Designing an antibody against cytochrome b-c1 complex subunit 6

A glutamate in a loop between helices marks this site on asterid cytochrome b-c1 complex subunit 6. In the starting antibody Fv, heavy-chain side chains surround it, while the light chain lies along the neighboring helices.

Target: MSDEEVVDPKETMEVSCKPKCVRQLKDYQACTRRIEGDESGSKHCTGQYFDYWQCIDKCVAPKLFEKLK

Starting design: VH: EVQLVESGGGLVKPGGSLKLSCAASGFTFSNFDMSWVRQTPEKRLELVAHINHDGSSKYYPDTVKGRFTISRDNAKNTLYLQMSSLKSEDTAMYYCTRDFNNNLALLYWGQGTTLTVSS VL: DIVMTQSHKFMSTSVGDRVSITCKASQDIAEFLAWYQQRPGQSPKLLIYSAYIRRTGVPDRFTGSGSGTDFTFTISSVQAEDLAVYYCQQHLKLPVTFGGGTKLEIK

The two are predicted to dock like this:
């Protein structure tokens, strides 16, 4: 099997979209730092995590559909 | 005081089986994902199994898939690794690990238990 | 699987020196990178996660930086107790994967 990776156009578009989503990533990171010591497991950063990837996907979707035309 | 204490390691011949245990304390075990990570004699670190907090989702890399089974007993605060069809390349120190917030950054590690697979 | 590469297996340094250890990912992992310290005879210990966030209690001399595929771990002033192997690990997705480790030797 070849070890050479095929560049996924979606991955390339995600890299280009990351500067538009820095605030969401920083919010996620601040949340994870706040709950690092939570030994109950009741605190979570799930919303911030999804907000980040939703921001990325919102940026990527129109670019990907344009390429498929 | 989070503690993870592995046990059950030993010397096994190729083709054999062994079950590892990890006793957990100092946190609400049933709310955290857990993993087994091994360190080979060459000092490489490898994930060998991952299980989510309620046991409904398990992950194995191809190197152990079909031979290793991760499980947990949340009533006993214990994580398990059942290993079968053991090979010499399975020789390693096996660590019980816990992340936080399902972020896959391994915040706590046990002291490890050694498995040696040798003729 | 995401391959993590630490190009230097060994590095020699002196107490008080600044040292940097590099790690490269085979694909973009954003900032989802952790650094571990393993002193002789001990288990790995998480020092840094999310590329730059120090775990609570980790001394300020340990820092991390980088994003995407290229990451750096720096000890600003090496101490004798920093003799260890340092591992990077991507924590973006399963299977989590580790670099091969960089052993820091004190001369």
């Amino acid at each position: 099997m070849s070890d050479e990776e095929v560049v996924d156009p979606k991955e390339t578009m995600e890299v280009s979209c990351k500067p538009k989503c820095v605030r969401q990533l920083k919010d996620y990171q601040a949340c994870t730092r706040r709950i690092e010591g939570d030994e109950s497991g009741s605190k979570h950063c799930t919303g911030q995590y999804f907000d980040y990837w939703q921001c990325i996907d919102k940026c990527v979707a129109p670019k990907l559909f344009e390429k498929l035309k | 005081e989070v503690q993870l204490v592995e046990s059950g390691g030993g010397l096994v011949k190729p083709g054999g089986s062994l079950k590892l245990s990890c006793a957990a304390s100092g946190f609400t075990f049933s709310n955290f994902d857990m993993s087994w990570v091994r360190q080979t004699p060459e000092k490489r670190l490898e994930l060998v199994a991952h299980i989510n907090h309620d046991g409904s989702s398990k992950y194995y890399p191809d190197t152990v898939k079909g031979r290793f089974t991760i499980s947990r007993d949340n009533a006993k605060n214990t994580l398990y690794l059942q290993m079968s069809s053991l090979k010499s390349e399975d020789t390693a120190m096996y660590y019980c690990t816990r992340d936080f917030n399902n972020n896959l950054a391994l915040l706590y590690w046990g002291q490890g238990t050694t498995l040696t697979v040798s003729s | 699987d995401i391959v993590m590469t630490q190009s230097h297996k060994f590095m020699s340094t002196s107490v008080g020196d600044r040292v940097s250890i590099t790690c490269k990912a085979s694909q973009d992992i954003a900032e989802f990178l952790a650094w571990y310290q393993q002193r002789p005879g001990q288990s790995p210990k998480l020092l840094i996660y999310s590329a730059y966030i120090r775990r609570t209690g980790v001394p300020d001399r340990f820092t991390g930086s980088g994003s995407g595929t290229d990451f750096t771990f720096t000890i600003s002033s090496v101490q004798a107790e920093d003799l260890a192997v340092y591992y990077c690990q991507q924590h973006l997705k399963l299977p989590v994967t580790f670099g091969g480790g960089t052993k820091l030797e004190i001369k």

That glutamate is target E39; numbering is sequential along each chain, not by an antibody scheme. All structures and binding effects here come from computation, not experiment. The starting design is the first lead.

1. Problem: Light-chain F32 rests against target L25 and Y28, Y49 hydrogen-bonds to target E36, and I53 contacts target Q29 and R33. What do F32L, Y49E and I53E do? Solution: They are predicted to destabilize the complex severely. No reliable pose emerges. Lost aromatic packing and new negative charge near target E36 are plausible causes.

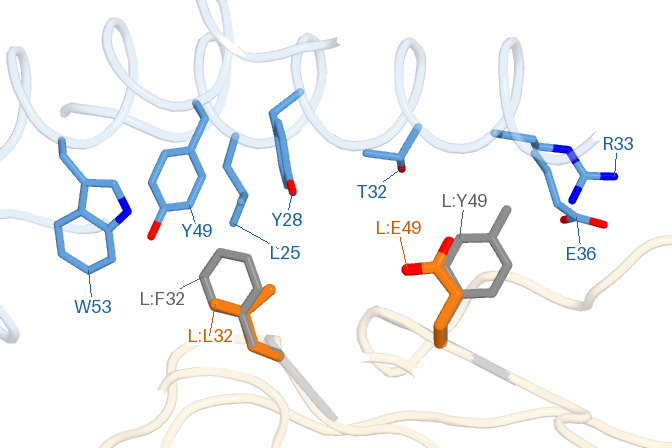
Light-chain F32L and Y49E, overlaid on the lead's pose near target L25, Y28 and E36, with old side chains gray, new ones orange and target residues blue. The close-ups each come from a single predicted structure, whose polar contacts are dashed; the description keeps to bonds found in a majority of the models.

2. Problem: Heavy-chain G26 grazes target E39, while F32 lies against target E39, S40 and G41. How do G26S and F32S fare? Solution: The variant is predicted to bind far more weakly. Its placement is uncertain, perhaps because serine cannot replace the ring's broad surface.

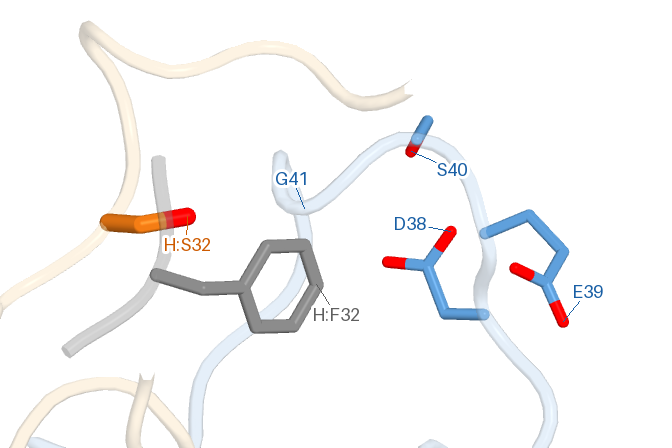
Heavy-chain F32S beside target E39, S40 and G41.

3. Problem: Heavy-chain F100 contacts target T32 and E36; N101 touches target I35, H44 and C45, hydrogen-bonding to the C45 backbone. What follows from F100H and N101Q? Solution: The pair is expected to hurt. H100 bonds to the target T32 backbone, and Q101 to that of D38. Leaving target H44 and C45 may cost more than these bonds return.

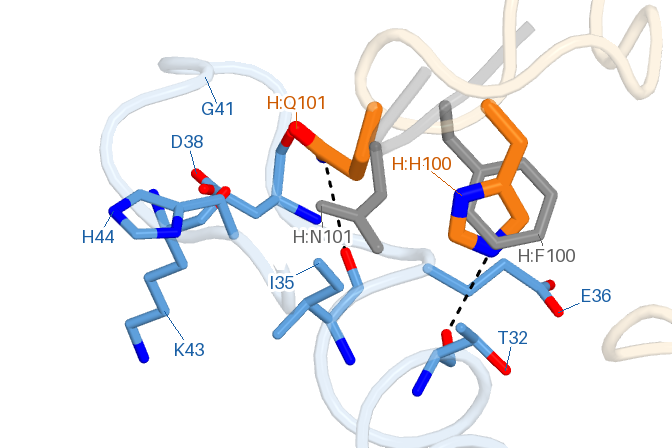
Heavy-chain F100H and N101Q near target T32, I35, D38 and H44.

4. Problem: Heavy-chain T28 shares a backbone hydrogen bond with target E39 and touches S40. What if T28K joins heavy-chain F32Y, at that same loop, and light-chain F32P, at target L25 and Y28? Solution: This variant comes out far behind in the prediction. It finds no dependable pose. Proline may distort light-chain CDR1, or tyrosine's hydroxyl may crowd the target loop.

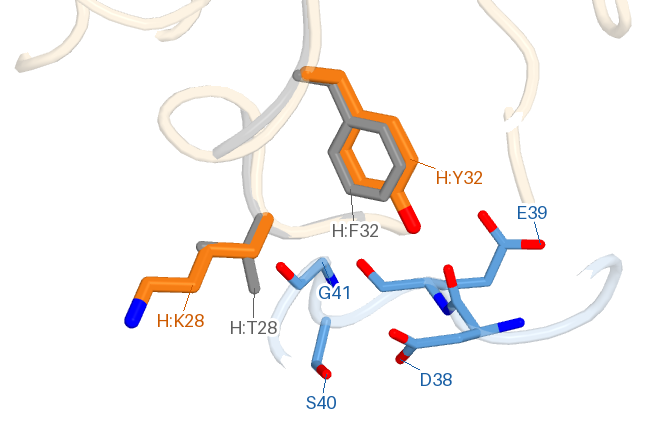
Heavy-chain T28K and F32Y, overlaid on the lead's pose near target E39 to G41.

5. Problem: Light-chain L92 leans on target W53. What happens when L92P accompanies heavy-chain F32I, at the target E39 loop? Solution: The prediction is strongly deleterious. No trustworthy complex forms. Branched isoleucine may fit poorly where a flat ring sat, and proline could reshape light-chain CDR3.

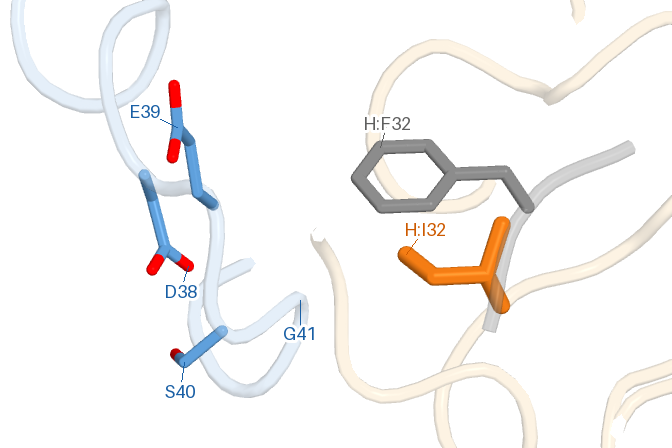
Heavy-chain F32I beside target E39 to G41.

6. Problem: Heavy-chain T28 and F32 both meet target E39 and S40. How does the pair T28F and F32N compare? Solution: Much weaker binding is predicted. The pose is again unresolved. Every replacement of heavy-chain F32 so far has fared badly, suggesting that phenylalanine fits closely here, although none was made alone.

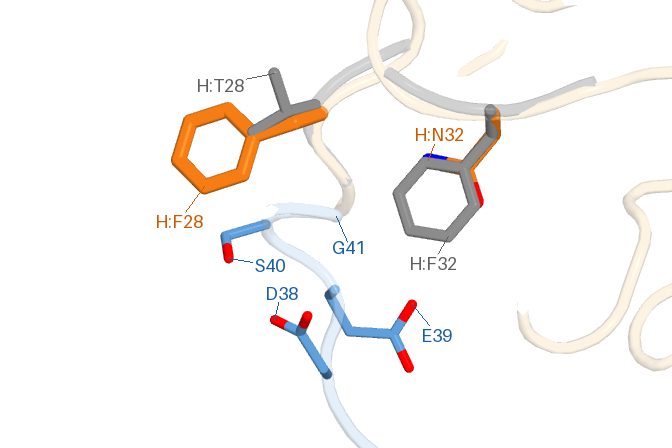
Heavy-chain T28F and F32N, overlaid on the lead's pose near target E39 and S40.

7. Problem: Heavy-chain F27 contacts target E39, and L107 contacts target E36. What comes of F27M and L107K? Solution: They are predicted to destabilize the complex. M27 keeps its contact, and K107 forms a salt bridge with target E39 and a hydrogen bond to the E36 backbone. Light-chain R54, however, loses its backbone bond to target R33. Partly burying lysine may offset the attraction it adds.

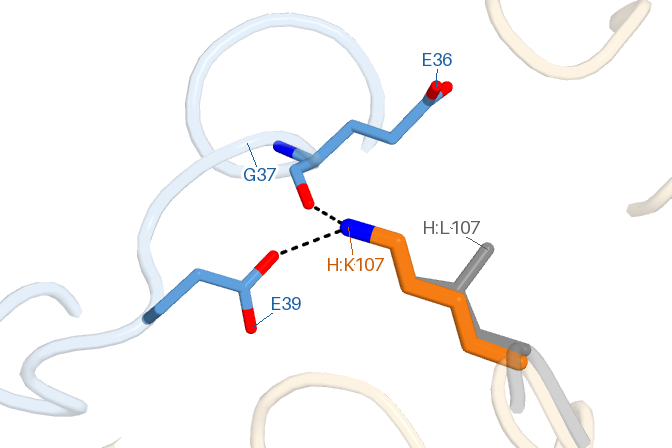
Heavy-chain L107K near target E36 and E39.

8. Problem: Heavy-chain N101 bonds to the target C45 backbone, heavy-chain N103 brushes target Y28, and light-chain R55 brushes target E36. What do N101Q, N103S and R55K yield? Solution: They are expected to hurt greatly. No settled pose results. Two replacements in heavy-chain CDR3 might alter its shape, but the contacts leave the cause open.

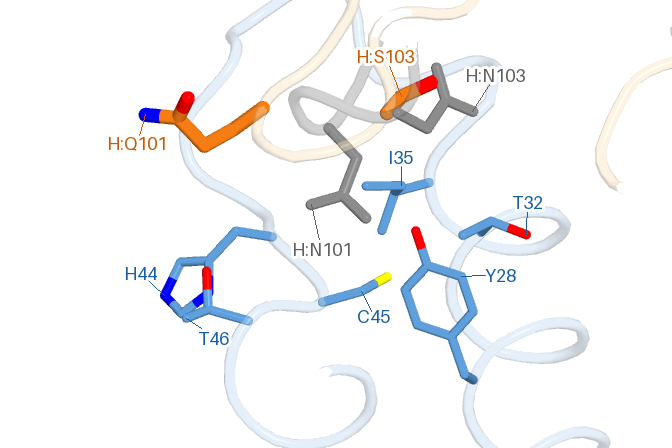
Heavy-chain N101Q and N103S near target Y28, H44 and C45.

9. Problem: Heavy-chain T28 meets target E39 and S40, heavy-chain F100 meets target T32 and E36, and light-chain Q27 skims target E11. What about T28N, F100H and Q27H? Solution: The set is predicted to be neutral, and the current lead stays. N28 and H100 add bonds to the target S40 and T32 backbones, respectively, while H27 remains peripheral. Light-chain R54 loses its bond to target R33, so gains and losses may cancel.

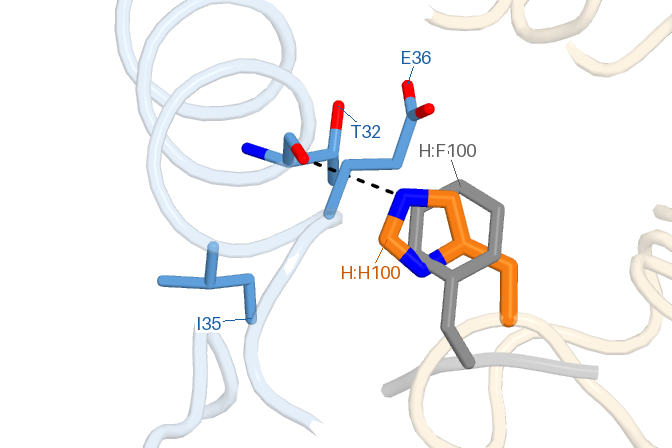
Heavy-chain F100H near target T32, I35 and E36.

10. Problem: Heavy-chain F100 lies against target T32 and E36, and N101 against target I35, H44 and C45. What is the effect of F100M with N101Q? Solution: The variant is predicted to bind more tightly and becomes the current lead. M100 touches target E36, while Q101 keeps I35 and H44 and bonds to the G41 backbone. Heavy-chain N102 now engages target Y28 and C45. Only position 100 differs from variant 3, so methionine suits this setting better than histidine, perhaps by letting the loop settle.

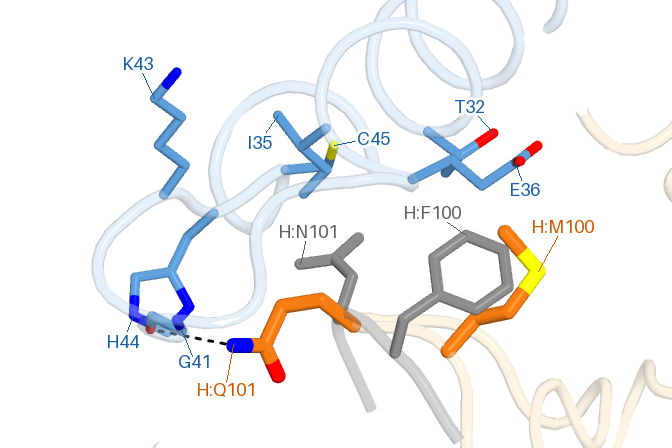
Heavy-chain F100M and N101Q near target I35, E36, G41 and H44.

11. Problem: Heavy-chain F27 touches target E39, light-chain D28 forms a salt bridge with target K18, and light-chain Y49 hydrogen-bonds to target E36. How do F27L, D28W and Y49F fare? Solution: They fall far behind in the prediction. No credible pose remains. Removing both the carboxylate and the hydroxyl probably sacrifices useful polar anchors.

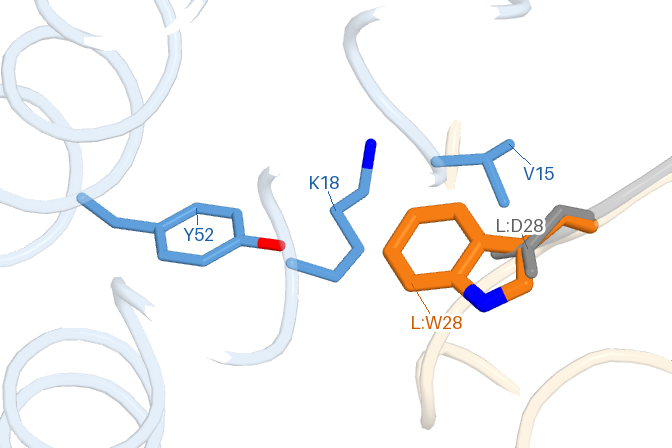
Light-chain D28W near target V15 and K18.

12. Problem: Heavy-chain S57 has no lasting target contact, M100 touches target E36, and N103 grazes target Y28 and T32. What do S57N, M100I and N103A change? Solution: Predicted binding is about the same, so none is kept. N57 and A103 stay marginal. I100 and light-chain Y49 gain contact with target T32, possibly balancing heavy-chain N102's lost hold on target Y28 and C45.

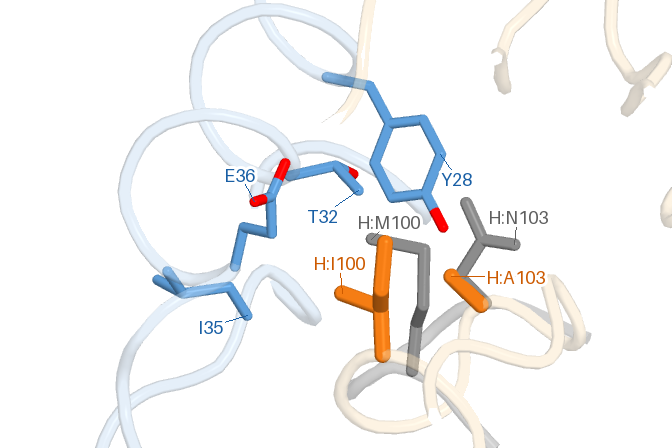
Heavy-chain M100I and N103A near target Y28, T32 and E36.

13. Problem: Heavy-chain N102 hydrogen-bonds to target Y28, C45 and T46, while light-chain R55 only skims target E36. What results from N102S and R55K? Solution: The pair is predicted to be deleterious. K55 stays marginal, and S102 makes no steady contact. Heavy-chain Q101 gains a bond to the target K43 backbone, apparently too little compensation for a loop less well seated.

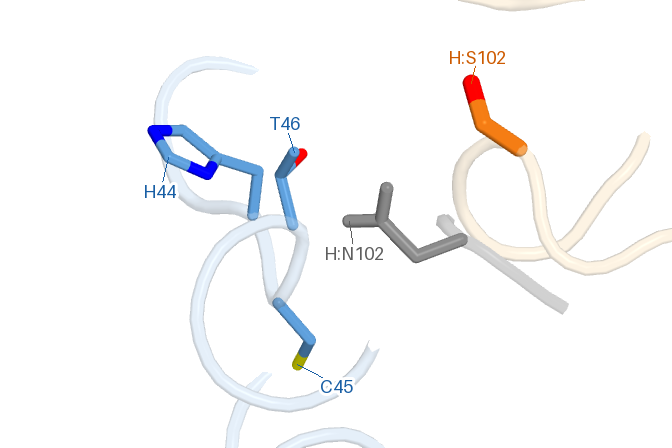
Heavy-chain N102S near target C45 and T46.

14. Problem: Heavy-chain N31 bonds to the target S40 backbone and touches G41; light-chain R55 sits at the edge of target E36. What do N31D and R55F do? Solution: A large destabilization is predicted. The antibody has no convincing placement. Both replacements make it more negative near acidic target residues, and aspartate lacks asparagine's hydrogen-bond donor; either could contribute.

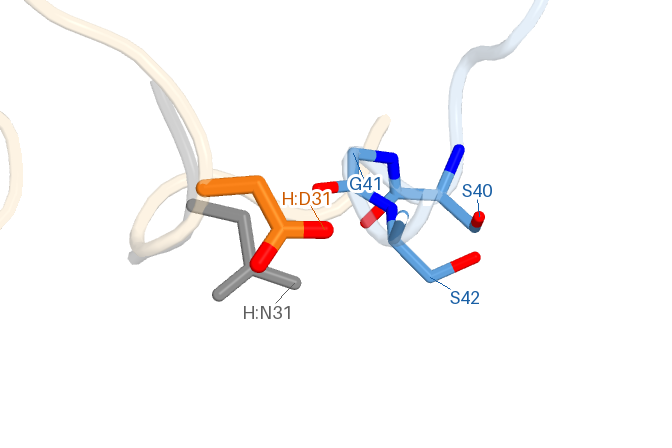
Heavy-chain N31D, overlaid on the lead's pose near target S40 and G41.

15. Problem: Heavy-chain G26 brushes target E39, and light-chain T56 bonds to target E36 through both backbone and side chain. How do G26P and T56L compare? Solution: Weaker binding is predicted. P26 makes no steady contact, and L56 keeps only the backbone bond while resting against target E36. A carboxylate likely prefers threonine's hydroxyl, though proline may also strain heavy-chain CDR1.

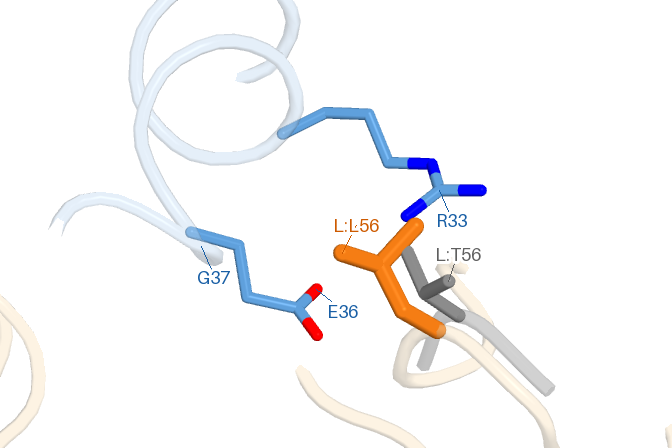
Light-chain T56L near target E36.

16. Problem: Heavy-chain D99 has no steady target contact, heavy-chain N102 bonds to target Y28, C45 and T46, and light-chain R55 grazes target E36. What do D99N, N102S and R55K produce? Solution: This variant comes out ahead in the prediction and becomes the current lead. S102 holds target Y28 and C45, light-chain F32 gains target Y49, and heavy-chain M100 leaves target E36. Only D99N separates it from variant 13. Since N99 also lacks steady contact, it presumably acts indirectly, reshaping the loop or easing repulsion from this acidic site.

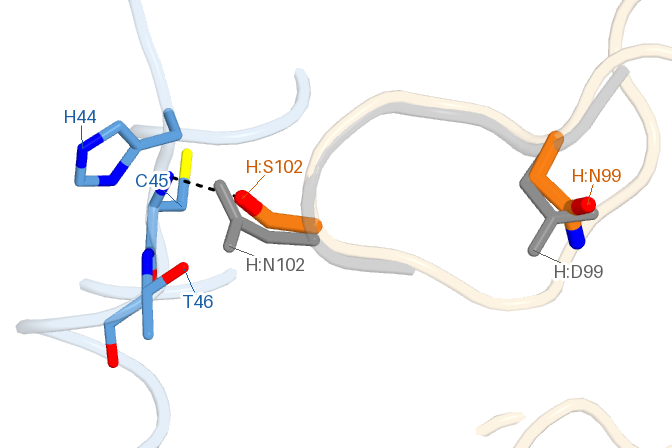
Heavy-chain D99N and N102S, with target H44, C45 and T46.

Variant 16 is the best overall, carrying heavy-chain D99N, F100M, N101Q and N102S and light-chain R55K. It is predicted to bind far more tightly than the starting design, with moderate confidence in the modelled interface.

Final design: VH: EVQLVESGGGLVKPGGSLKLSCAASGFTFSNFDMSWVRQTPEKRLELVAHINHDGSSKYYPDTVKGRFTISRDNAKNTLYLQMSSLKSEDTAMYYCTRNMQSNLALLYWGQGTTLTVSS VL: DIVMTQSHKFMSTSVGDRVSITCKASQDIAEFLAWYQQRPGQSPKLLIYSAYIRKTGVPDRFTGSGSGTDFTFTISSVQAEDLAVYYCQQHLKLPVTFGGGTKLEIK

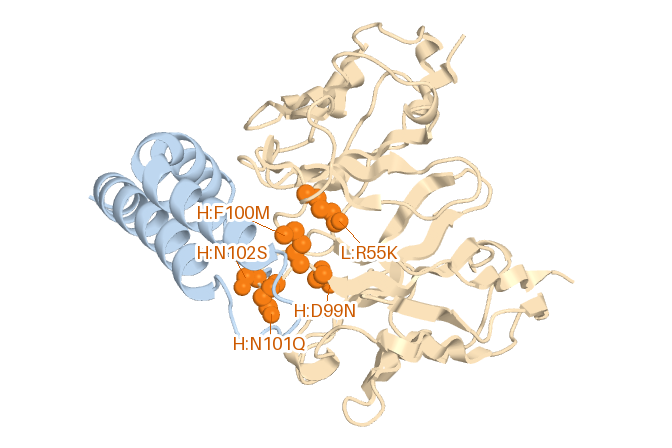
The final complex, with target pale blue, antibody pale orange and side chains that differ from the start as orange spheres.

What does this target want? The predictions favor enclosing target E39 and its loop with heavy-chain phenylalanines at 27 and 32, a neutral amide at 31, R98 as a salt-bridge partner and Y108 as a hydrogen-bond donor. In heavy-chain CDR3, they favor uncharged N99 and flexible M100, with polar Q101 and S102 reaching the target G41 and C45 backbones. Serine at 102 looks favorable only alongside N99.

On the light chain, the favored designs keep hydroxyls at Y49 and T56 for target E36, acidic D28 for target K18, and hydrophobic F32, I53 and L92 against the helices. Most of these preferences are inferred from combined replacements. The predictions argue against replacing heavy-chain F32, adding negative charge near target E36 and E39, putting proline into contact loops, or assuming that an extra salt bridge must help.